# Mutating a nanobody against a BON domain-containing protein

The nanobody in this example covered a helix and a neighbouring strand of a BON domain-containing protein from Planctomycetia. This surface offered aromatic rings at one end of the helix, with polar and charged side chains farther along.

Target sequence: MNHDSNQFDTTHSLDESSNSSNCCLATIARQRLHSSGYALLKLVQCEQKNGVIVIRGTVSSYFLKQIAQEQLRSIQGMTHIVNELVVQKEL

Starting nanobody: QVQLQESGGGLVQAGGSLRLSCAVSGITISNYNMYWYRQAPGKQRELVAIIVSSGDTDYADSAKGRFTISRDNTKNTVYLQMDNLKPEDTAVYYCNANVGPAEYWGQGTQVTVSS

The predicted pose of the binder on its target:
């Protein structure tokens, strides 16, 4: 358990050999959403599966839904994004 | 194959107007979210406007009240009406469609706003 975060799941035998990196796609994605300057994006849940980043949660506009995807577009090692954010304009 | 072709860019004085068009083939635009982006020299590309499949729209703060995204589903074309243009609106404008994991971009159209 070399992590303070919940990315312990990257301690699986396939991932564990990369001791010099504490990164996983989900952790990087979450960091970028936190840095975006949009409060609702800090609440978005990020998961990874086989190089795919999946984002889930609720945002207040279609603009924010797309902005979340834009924050993640350049992440190295990602194949694509599955954007499952739900838009609720009354949020 | 999906193709997006922007047009309508050009040189305009500050305070002027332009209408950009994005002619789309290979998909039916009313089934997807359509986007306008722009990129000024030396800056990151930024989202400007969205029209979703239902017809709802959203805008960047910098565009609200001045720009209007619309579409003509019979011509399979998306528009960006830009009014009260400012020098800071100078950029290459790109049309974008997001079709599942695939994304499609036009080649861009240059908009130059002189002061």
């Amino acid at each position: 358990m070399n992590h303070d975060s919940n990315q312990f799941d990257t301690t699986h035998s396939l991932d564990e050999s990369s001791n010099s990196s504490n990164c996983c796609l989900a952790t990087i994605a979450r960091q970028r959403l936190h840095s975006s300057g949009y409060a609702l994006l800090k609440l978005v849940q990020c998961e990874q599966k086989n190089g795919v980043i999946v984002i889930r949660g609720t945002v207040s506009s279609y603009f924010l839904k797309q902005i979340a995807q834009e924050q993640l577009r350049s992440i190295q090692g990602m194949t694509h994004i599955v954007n499952e954010l739900v838009v609720q304009k009354e949020l | 194959q999906v193709q997006l072709q922007e047009s309508g860019g050009g040189l305009v004085q500050a305070g002027g107007s332009l209408r950009l068009s994005c002619a789309v083939s290979g998909i039916t635009i009313s089934n997807y979210n359509m986007y306008w982006y722009r990129q000024a020299p030396g800056k990151q590309r930024e989202l400007v406007a969205i029209i979703v499949s239902s017809g709802d729209t959203d805008y960047a703060d910098s565009a609200k009240g001045r720009f209007t995204i619309s579409r003509d589903n019979t011509k399979n074309t998306v528009y960006l009406q830009m009014d009260n243009l400012k020098p800071e609106d100078t950029a290459v404008y790109y049309c974008n469609a997001n079709v599942g994991p695939a994304e499609y971009w036009g080649q861009g159209t240059q908009v130059t706003v002189s002061s």

All structures and binding effects here were computed, and only experiments could confirm them. Residues are numbered sequentially along each chain, without an antibody numbering scheme.

At the start, the binder's CDR2 loop and nearby framework lay against target Y62 and F63. Binder Y35 and Y37 hydrogen-bonded to target Q66, while CDR3 reached target R73 and H80. Each design was made from, and compared with, the best so far, called the parent.

## Design 1: E103Q

With E103Q, predicted binding stayed put. In CDR3, the glutamate's salt bridge to target R73 gave way to a hydrogen bond and packing from glutamine, while binder Y37 lost its bond to R73. A neutral partner apparently served this arginine about as well, and the parent was kept.

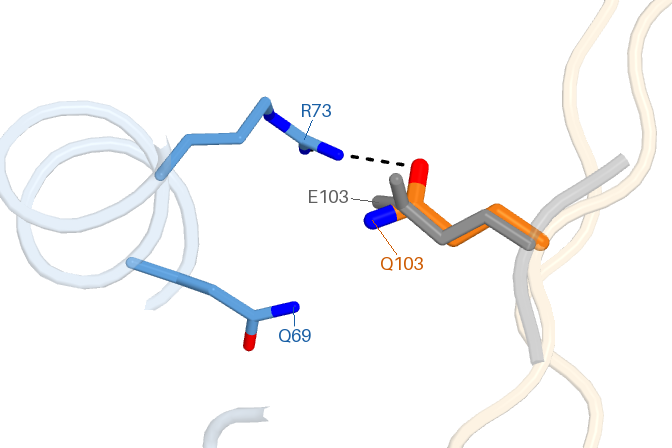
E103Q near target Q69 and R73, with the old side chain gray, the new one orange and target residues blue. Here and below, any dashes link polar atoms that lie close in one sampled model; the description keeps to bonds found in a majority of the models.

## Design 2: Y35N

Carrying Y35N, the binder was predicted to attach about as firmly as before. The shorter CDR1 side chain still packed on target Q66 but no longer hydrogen-bonded to it. Binder N98 gained bonds to target Q66 and Q69, perhaps compensating. The parent stayed.

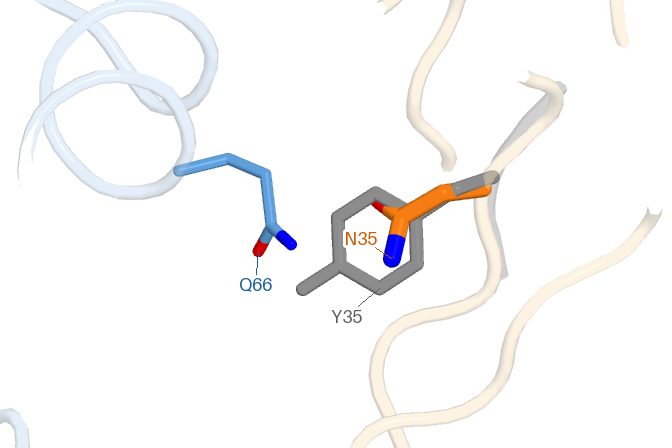
Y35N beside target Q66.

## Design 3: D58T

Given D58T, predicted binding dropped sharply. In CDR2, D58 had hydrogen-bonded to the backbone of target Y62 and packed on Y62 and F63. The variant could not be placed reliably, and short, uncharged threonine was probably a poor substitute for a carboxylate.

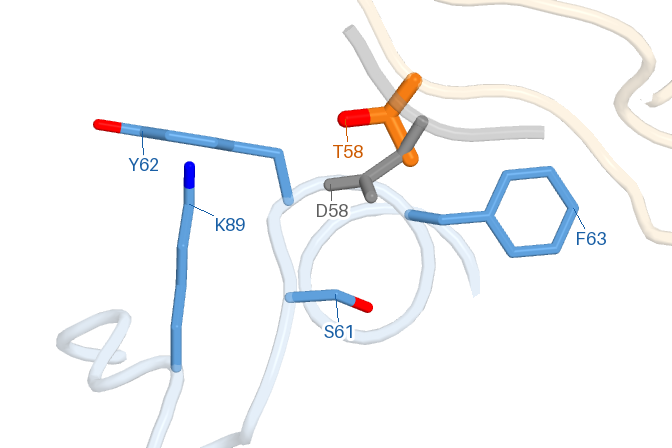
D58T with target S61, Y62, F63 and K89.

## Design 4: D58K

Versus the parent, the D58K variant was probably a much weaker binder, and its position on the target was uncertain. Lysine's ammonium group cannot accept a hydrogen bond as aspartate does, and it may also have been repelled by nearby target K89.

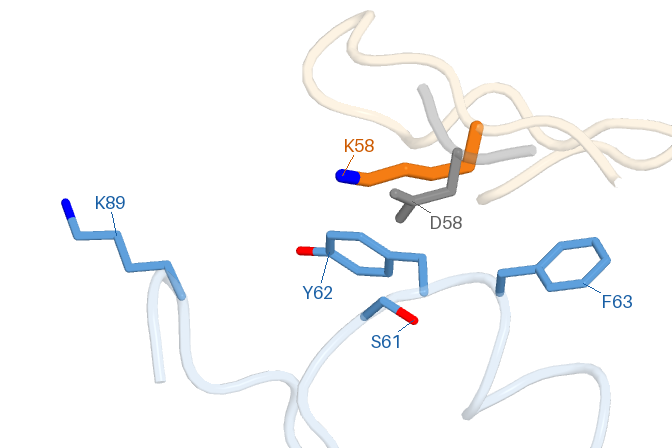
D58K with target S61, Y62, F63 and K89.

## Design 5: Y35T/D58H/P101Q

Of the parent and the Y35T/D58H/P101Q variant, the parent was by far the better predicted binder. The replaced residues had contacted target Q66, the Y62/F63 patch and H80, respectively, and no dependable model of the new complex emerged. Losing D58 was a plausible cause, but the three effects could not be separated.

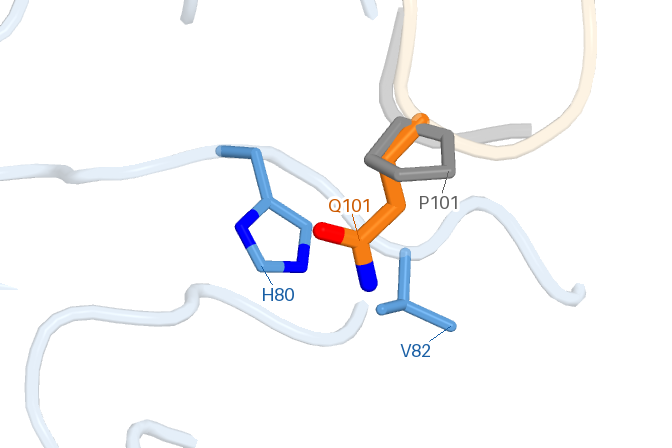
P101Q near target H80 and V82, with the variant laid onto the parent's pose.

## Design 6: D58Y

When D58Y was applied, modelled binding went down, though less steeply than with threonine or lysine. No trustworthy pose was found. An aromatic ring might seem suited to target Y62 and F63, but it apparently could not make up for the carboxylate's backbone bond.

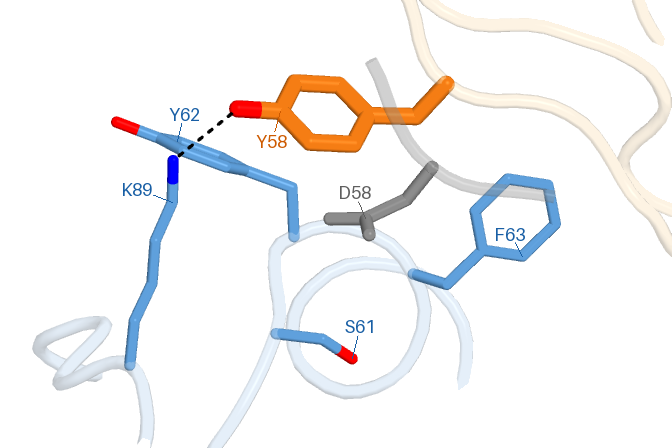
D58Y with target S61, Y62, F63 and K89.

## Design 7: Y59L

Y59L left predicted binding about where it was. Both tyrosine and leucine only grazed target F63, so this CDR2 position probably contributed little directly. The mutation was not retained.

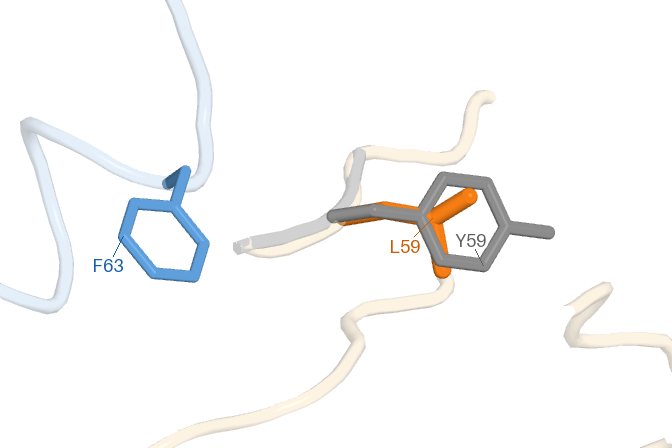
Y59L beside target F63.

## Design 8: E103D

Carrying E103D, the binder was expected to hold on with similar firmness. The shorter acid preserved the salt bridge to target R73, although binder Y37 again lost its bond to that arginine. Length seemed to matter little here, and the parent stood.

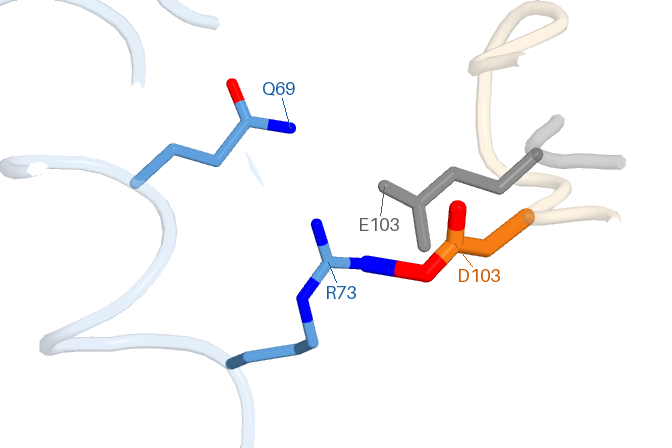
E103D near target Q69 and R73.

## Design 9: V52A

Computed binding fell with V52A. The CDR2 valine had packed against target Y62, whereas the alanine variant had no well-defined placement. Removing two methyl groups probably took away useful nonpolar cover from the ring.

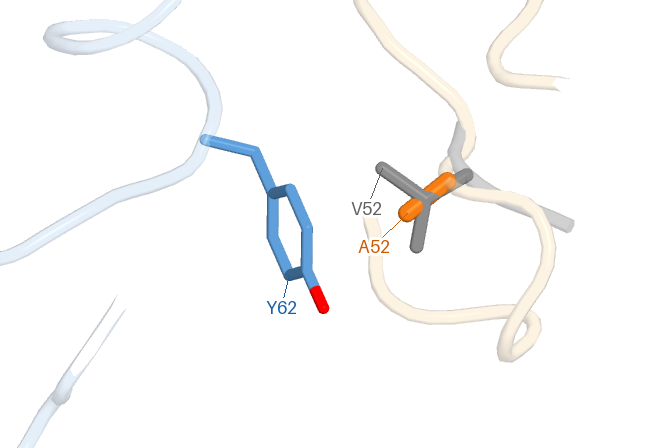
V52A beside target Y62.

## Design 10: D58E

Against the parent, the D58E variant was probably the stronger binder. Aspartate had bonded to the backbone of target Y62 alone. Glutamate bonded to the backbones of both Y62 and F63, packed on S61 and Y62, and formed a salt bridge with target K89. Elsewhere, binder N98 gained a bond to target Q66, and binder D56 lost its packing on Y62.

The first turn of a helix exposes backbone NH groups, which suit a negatively charged acceptor. One extra methylene apparently let the carboxylate reach them better. This design became the parent.

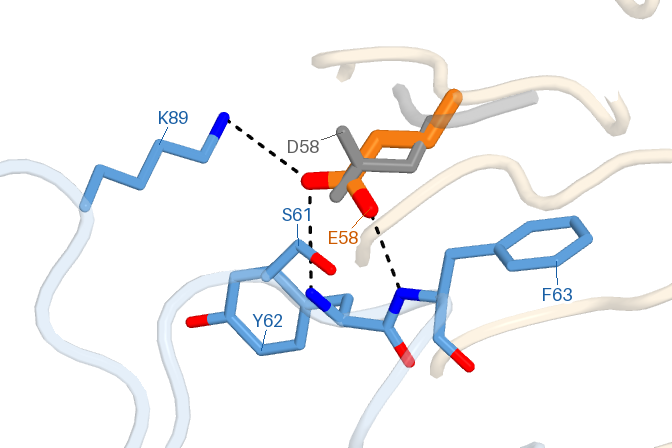
D58E with target S61, Y62, F63 and K89.

## Design 11: I50Y

Between the parent and the I50Y variant, predictions strongly favored the parent. Isoleucine in CDR2 had nestled against target Y62 and F63. The variant could not be positioned with confidence, suggesting that tyrosine was too bulky for this space.

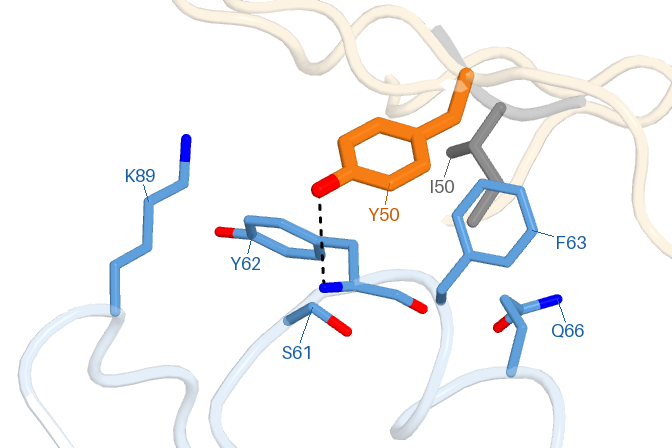
I50Y with target S61, Y62, F63, Q66 and K89.

## Design 12: P101Y

When P101Y was introduced, predicted binding went up. The CDR3 proline had packed only on target H80, while tyrosine covered both H80 and V82 along the strand. Binder E103 also gained packing on target R73. The larger ring probably buried more surface, and P101Y was carried forward.

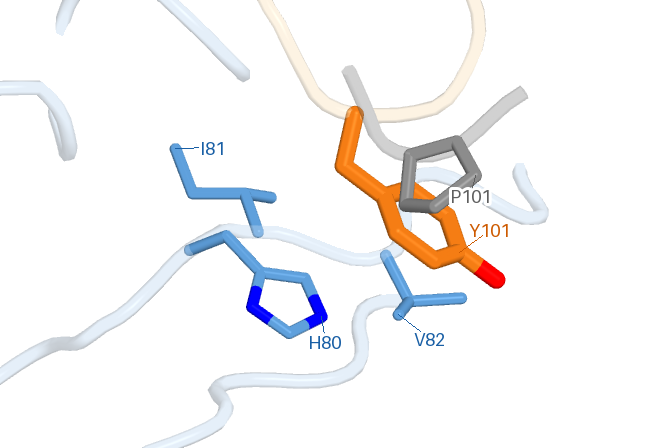
P101Y against target H80, I81 and V82.

## Design 13: N33G/Y59E/Y101H

With N33G/Y59E/Y101H, modelled binding held steady. Glycine in CDR1 gave up a marginal contact with target Y62, position 59 still brushed target F63, and histidine kept target H80 but lost V82. The contacts did not explain why losing V82 carried no evident cost. The parent was kept.

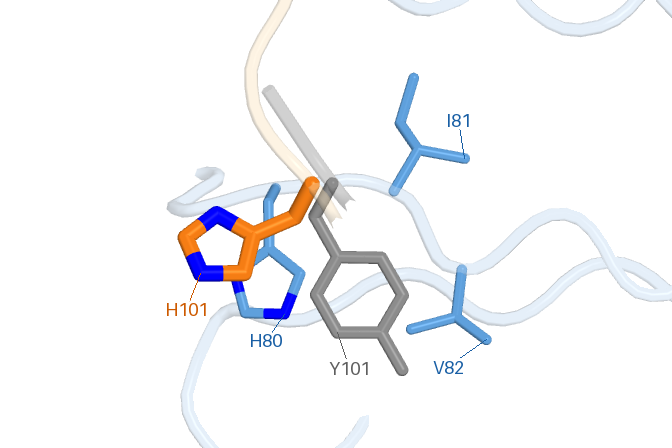
Y101H against target H80, I81 and V82.

## Design 14: E58F

Carrying E58F, the binder was predicted to attach far less firmly, and its pose was unresolved. Phenylalanine could supply neither glutamate's bonds to the target Y62 and F63 backbone nor its salt bridge to K89, which likely explained the loss.

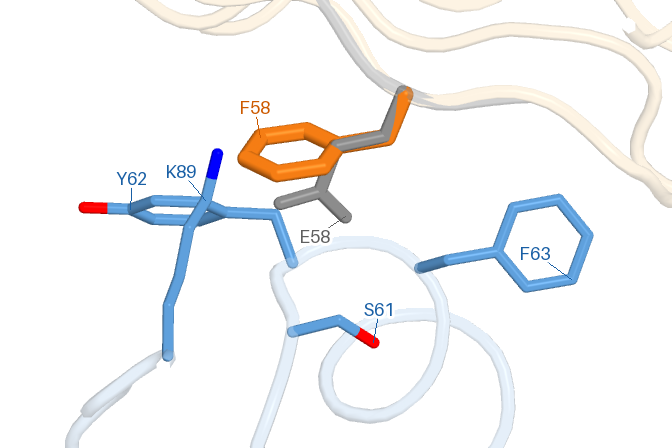
E58F near target S61, Y62, F63 and K89, with the variant laid onto the parent's pose.

## Design 15: N96Q

Given N96Q, predicted binding rose. The CDR3 asparagine had scarcely reached target Q66, but glutamine hydrogen-bonded to it. As at position 58, an added methylene seemed to bring the same functional group into better range. This design became the parent.

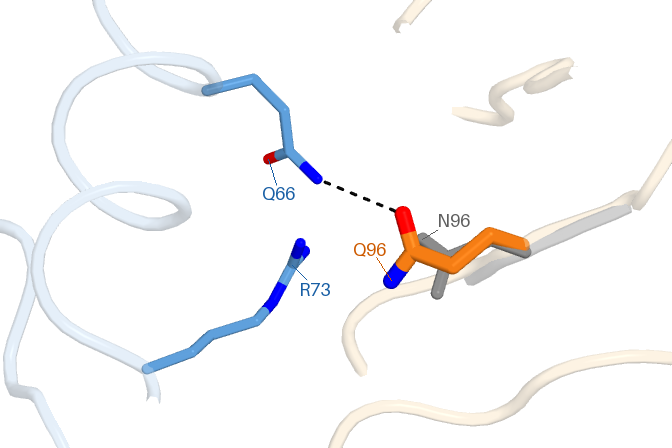
N96Q near target Q66 and R73.

## Design 16: E103Q

Versus this newer parent, the E103Q variant was probably an equally good binder. Glutamate had hydrogen-bonded to target Q69 and both packed and paired with R73, whereas glutamine merely skimmed Q69. The binder shifted, however, and its framework R45 formed a salt bridge with target E70, possibly offsetting the loss. The parent remained.

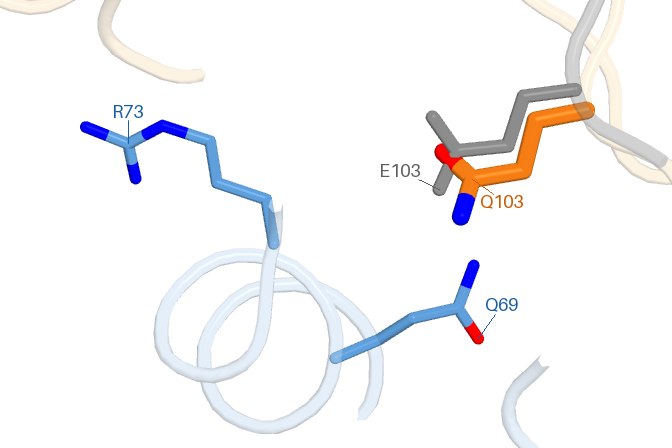
E103Q near target Q69 and R73.

## Design 17: I50L/Y59F/E103Q

Of the parent and the I50L/Y59F/E103Q variant, the better predicted binder was the variant. L50 packed on target Y62 and F63 as isoleucine had, and position 59 remained peripheral. Q103 gave up the bonds to target Q69 and R73, only brushing Q69 and I81. In a shifted pose, binder Q44 hydrogen-bonded to R73, binder R45 packed and paired with target E70, and binder Y37 lost its bond to E70.

E103Q alone had made little difference, so the gain presumably needed at least one of the other mutations, though neither was tested alone. All three were carried forward.

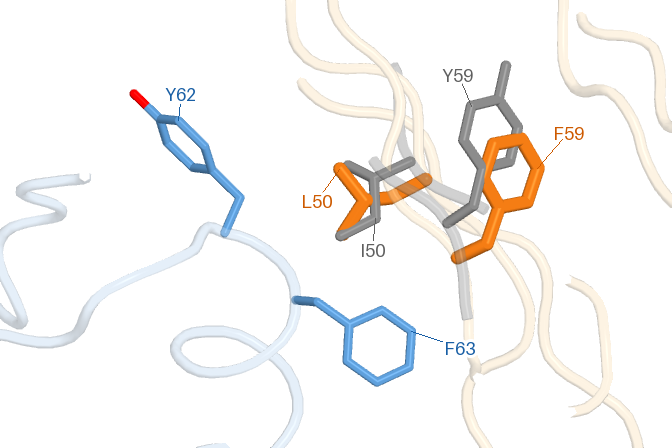
I50L and Y59F beside target Y62 and F63.

## Design 18: E58L

When E58L was applied, computed binding went down steeply, leaving no reliable pose. Glutamate had packed on target S61, Y62 and F63 and bonded to the backbone of the last two. Leucine offered similar bulk without an acceptor, again suggesting that packing alone was insufficient.

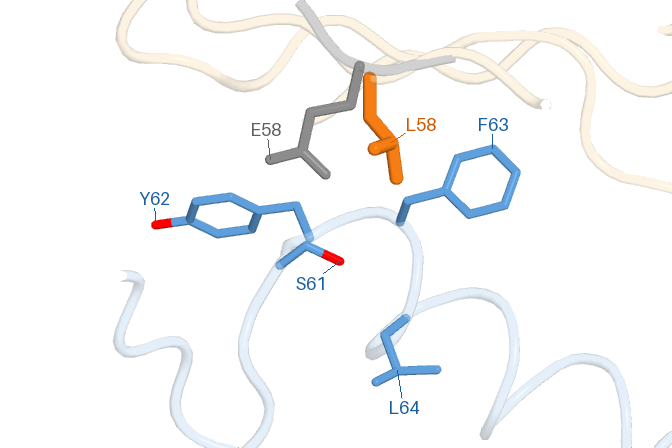
E58L near target S61, Y62, F63 and L64, with the variant laid onto the parent's pose.

## Design 19: Y35P/V52Q/Y101D

With Y35P/V52Q/Y101D, predicted binding fell a long way. All three positions still packed on their target partners (Q66, Y62 and H80/V82, respectively), but P35 could not hydrogen-bond to Q66. Binder Q44 lost its bond to target R73, and binder R45 and E58 lost packing on target E70 and S61. Binder L50 and Q103 gained packing on target Q66 and Q69.

Proline may have distorted its strand, and polar groups may have suited the packing sites poorly, but no single mutation could be blamed.

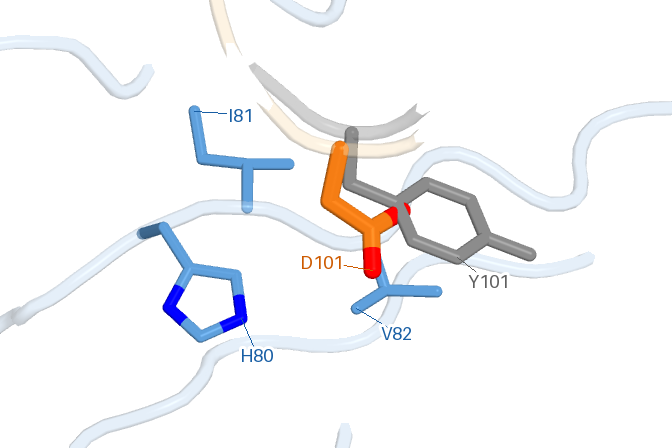
Y101D near target H80, I81 and V82, with the parent laid onto the new pose.

## The final design

Design 17 was the best overall, combining I50L/D58E/Y59F/N96Q/P101Y/E103Q. It was predicted to bind far better than the starting nanobody, and its interface was modelled with confidence.

Final sequence: QVQLQESGGGLVQAGGSLRLSCAVSGITISNYNMYWYRQAPGKQRELVALIVSSGDTEFADSAKGRFTISRDNTKNTVYLQMDNLKPEDTAVYYCQANVGYAQYWGQGTQVTVSS

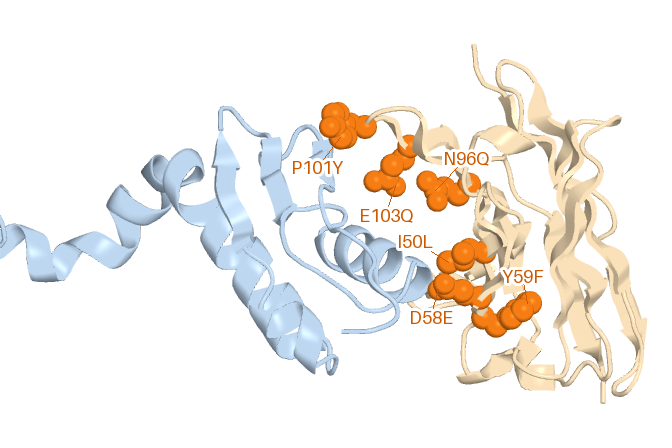
The final complex, with the target pale blue, the binder pale orange and side chains that differ from the start as orange spheres.

## What the target wants from a binder

Above all, the predictions favored an acid at binder position 58, preferably glutamate, facing the backbone of target Y62 and F63. Around those two rings, they favored moderate aliphatic side chains: leucine or isoleucine at 50 and valine at 52, supported by framework L47 and A60.

Target Q66 was best served by hydrogen-bonding partners, with Q96 joining binder Y35, Y37 and N98. On the strand, tyrosine at binder position 101 covered target H80 and V82, and histidine was tolerated in one combination. Binder R45 and Q44 met target E70 and R73 in the final pose, while positions 59 and 103 were permissive.

The predictions argued against replacing the acid at 58, crowding position 50 with tyrosine, or trimming position 52 to alanine.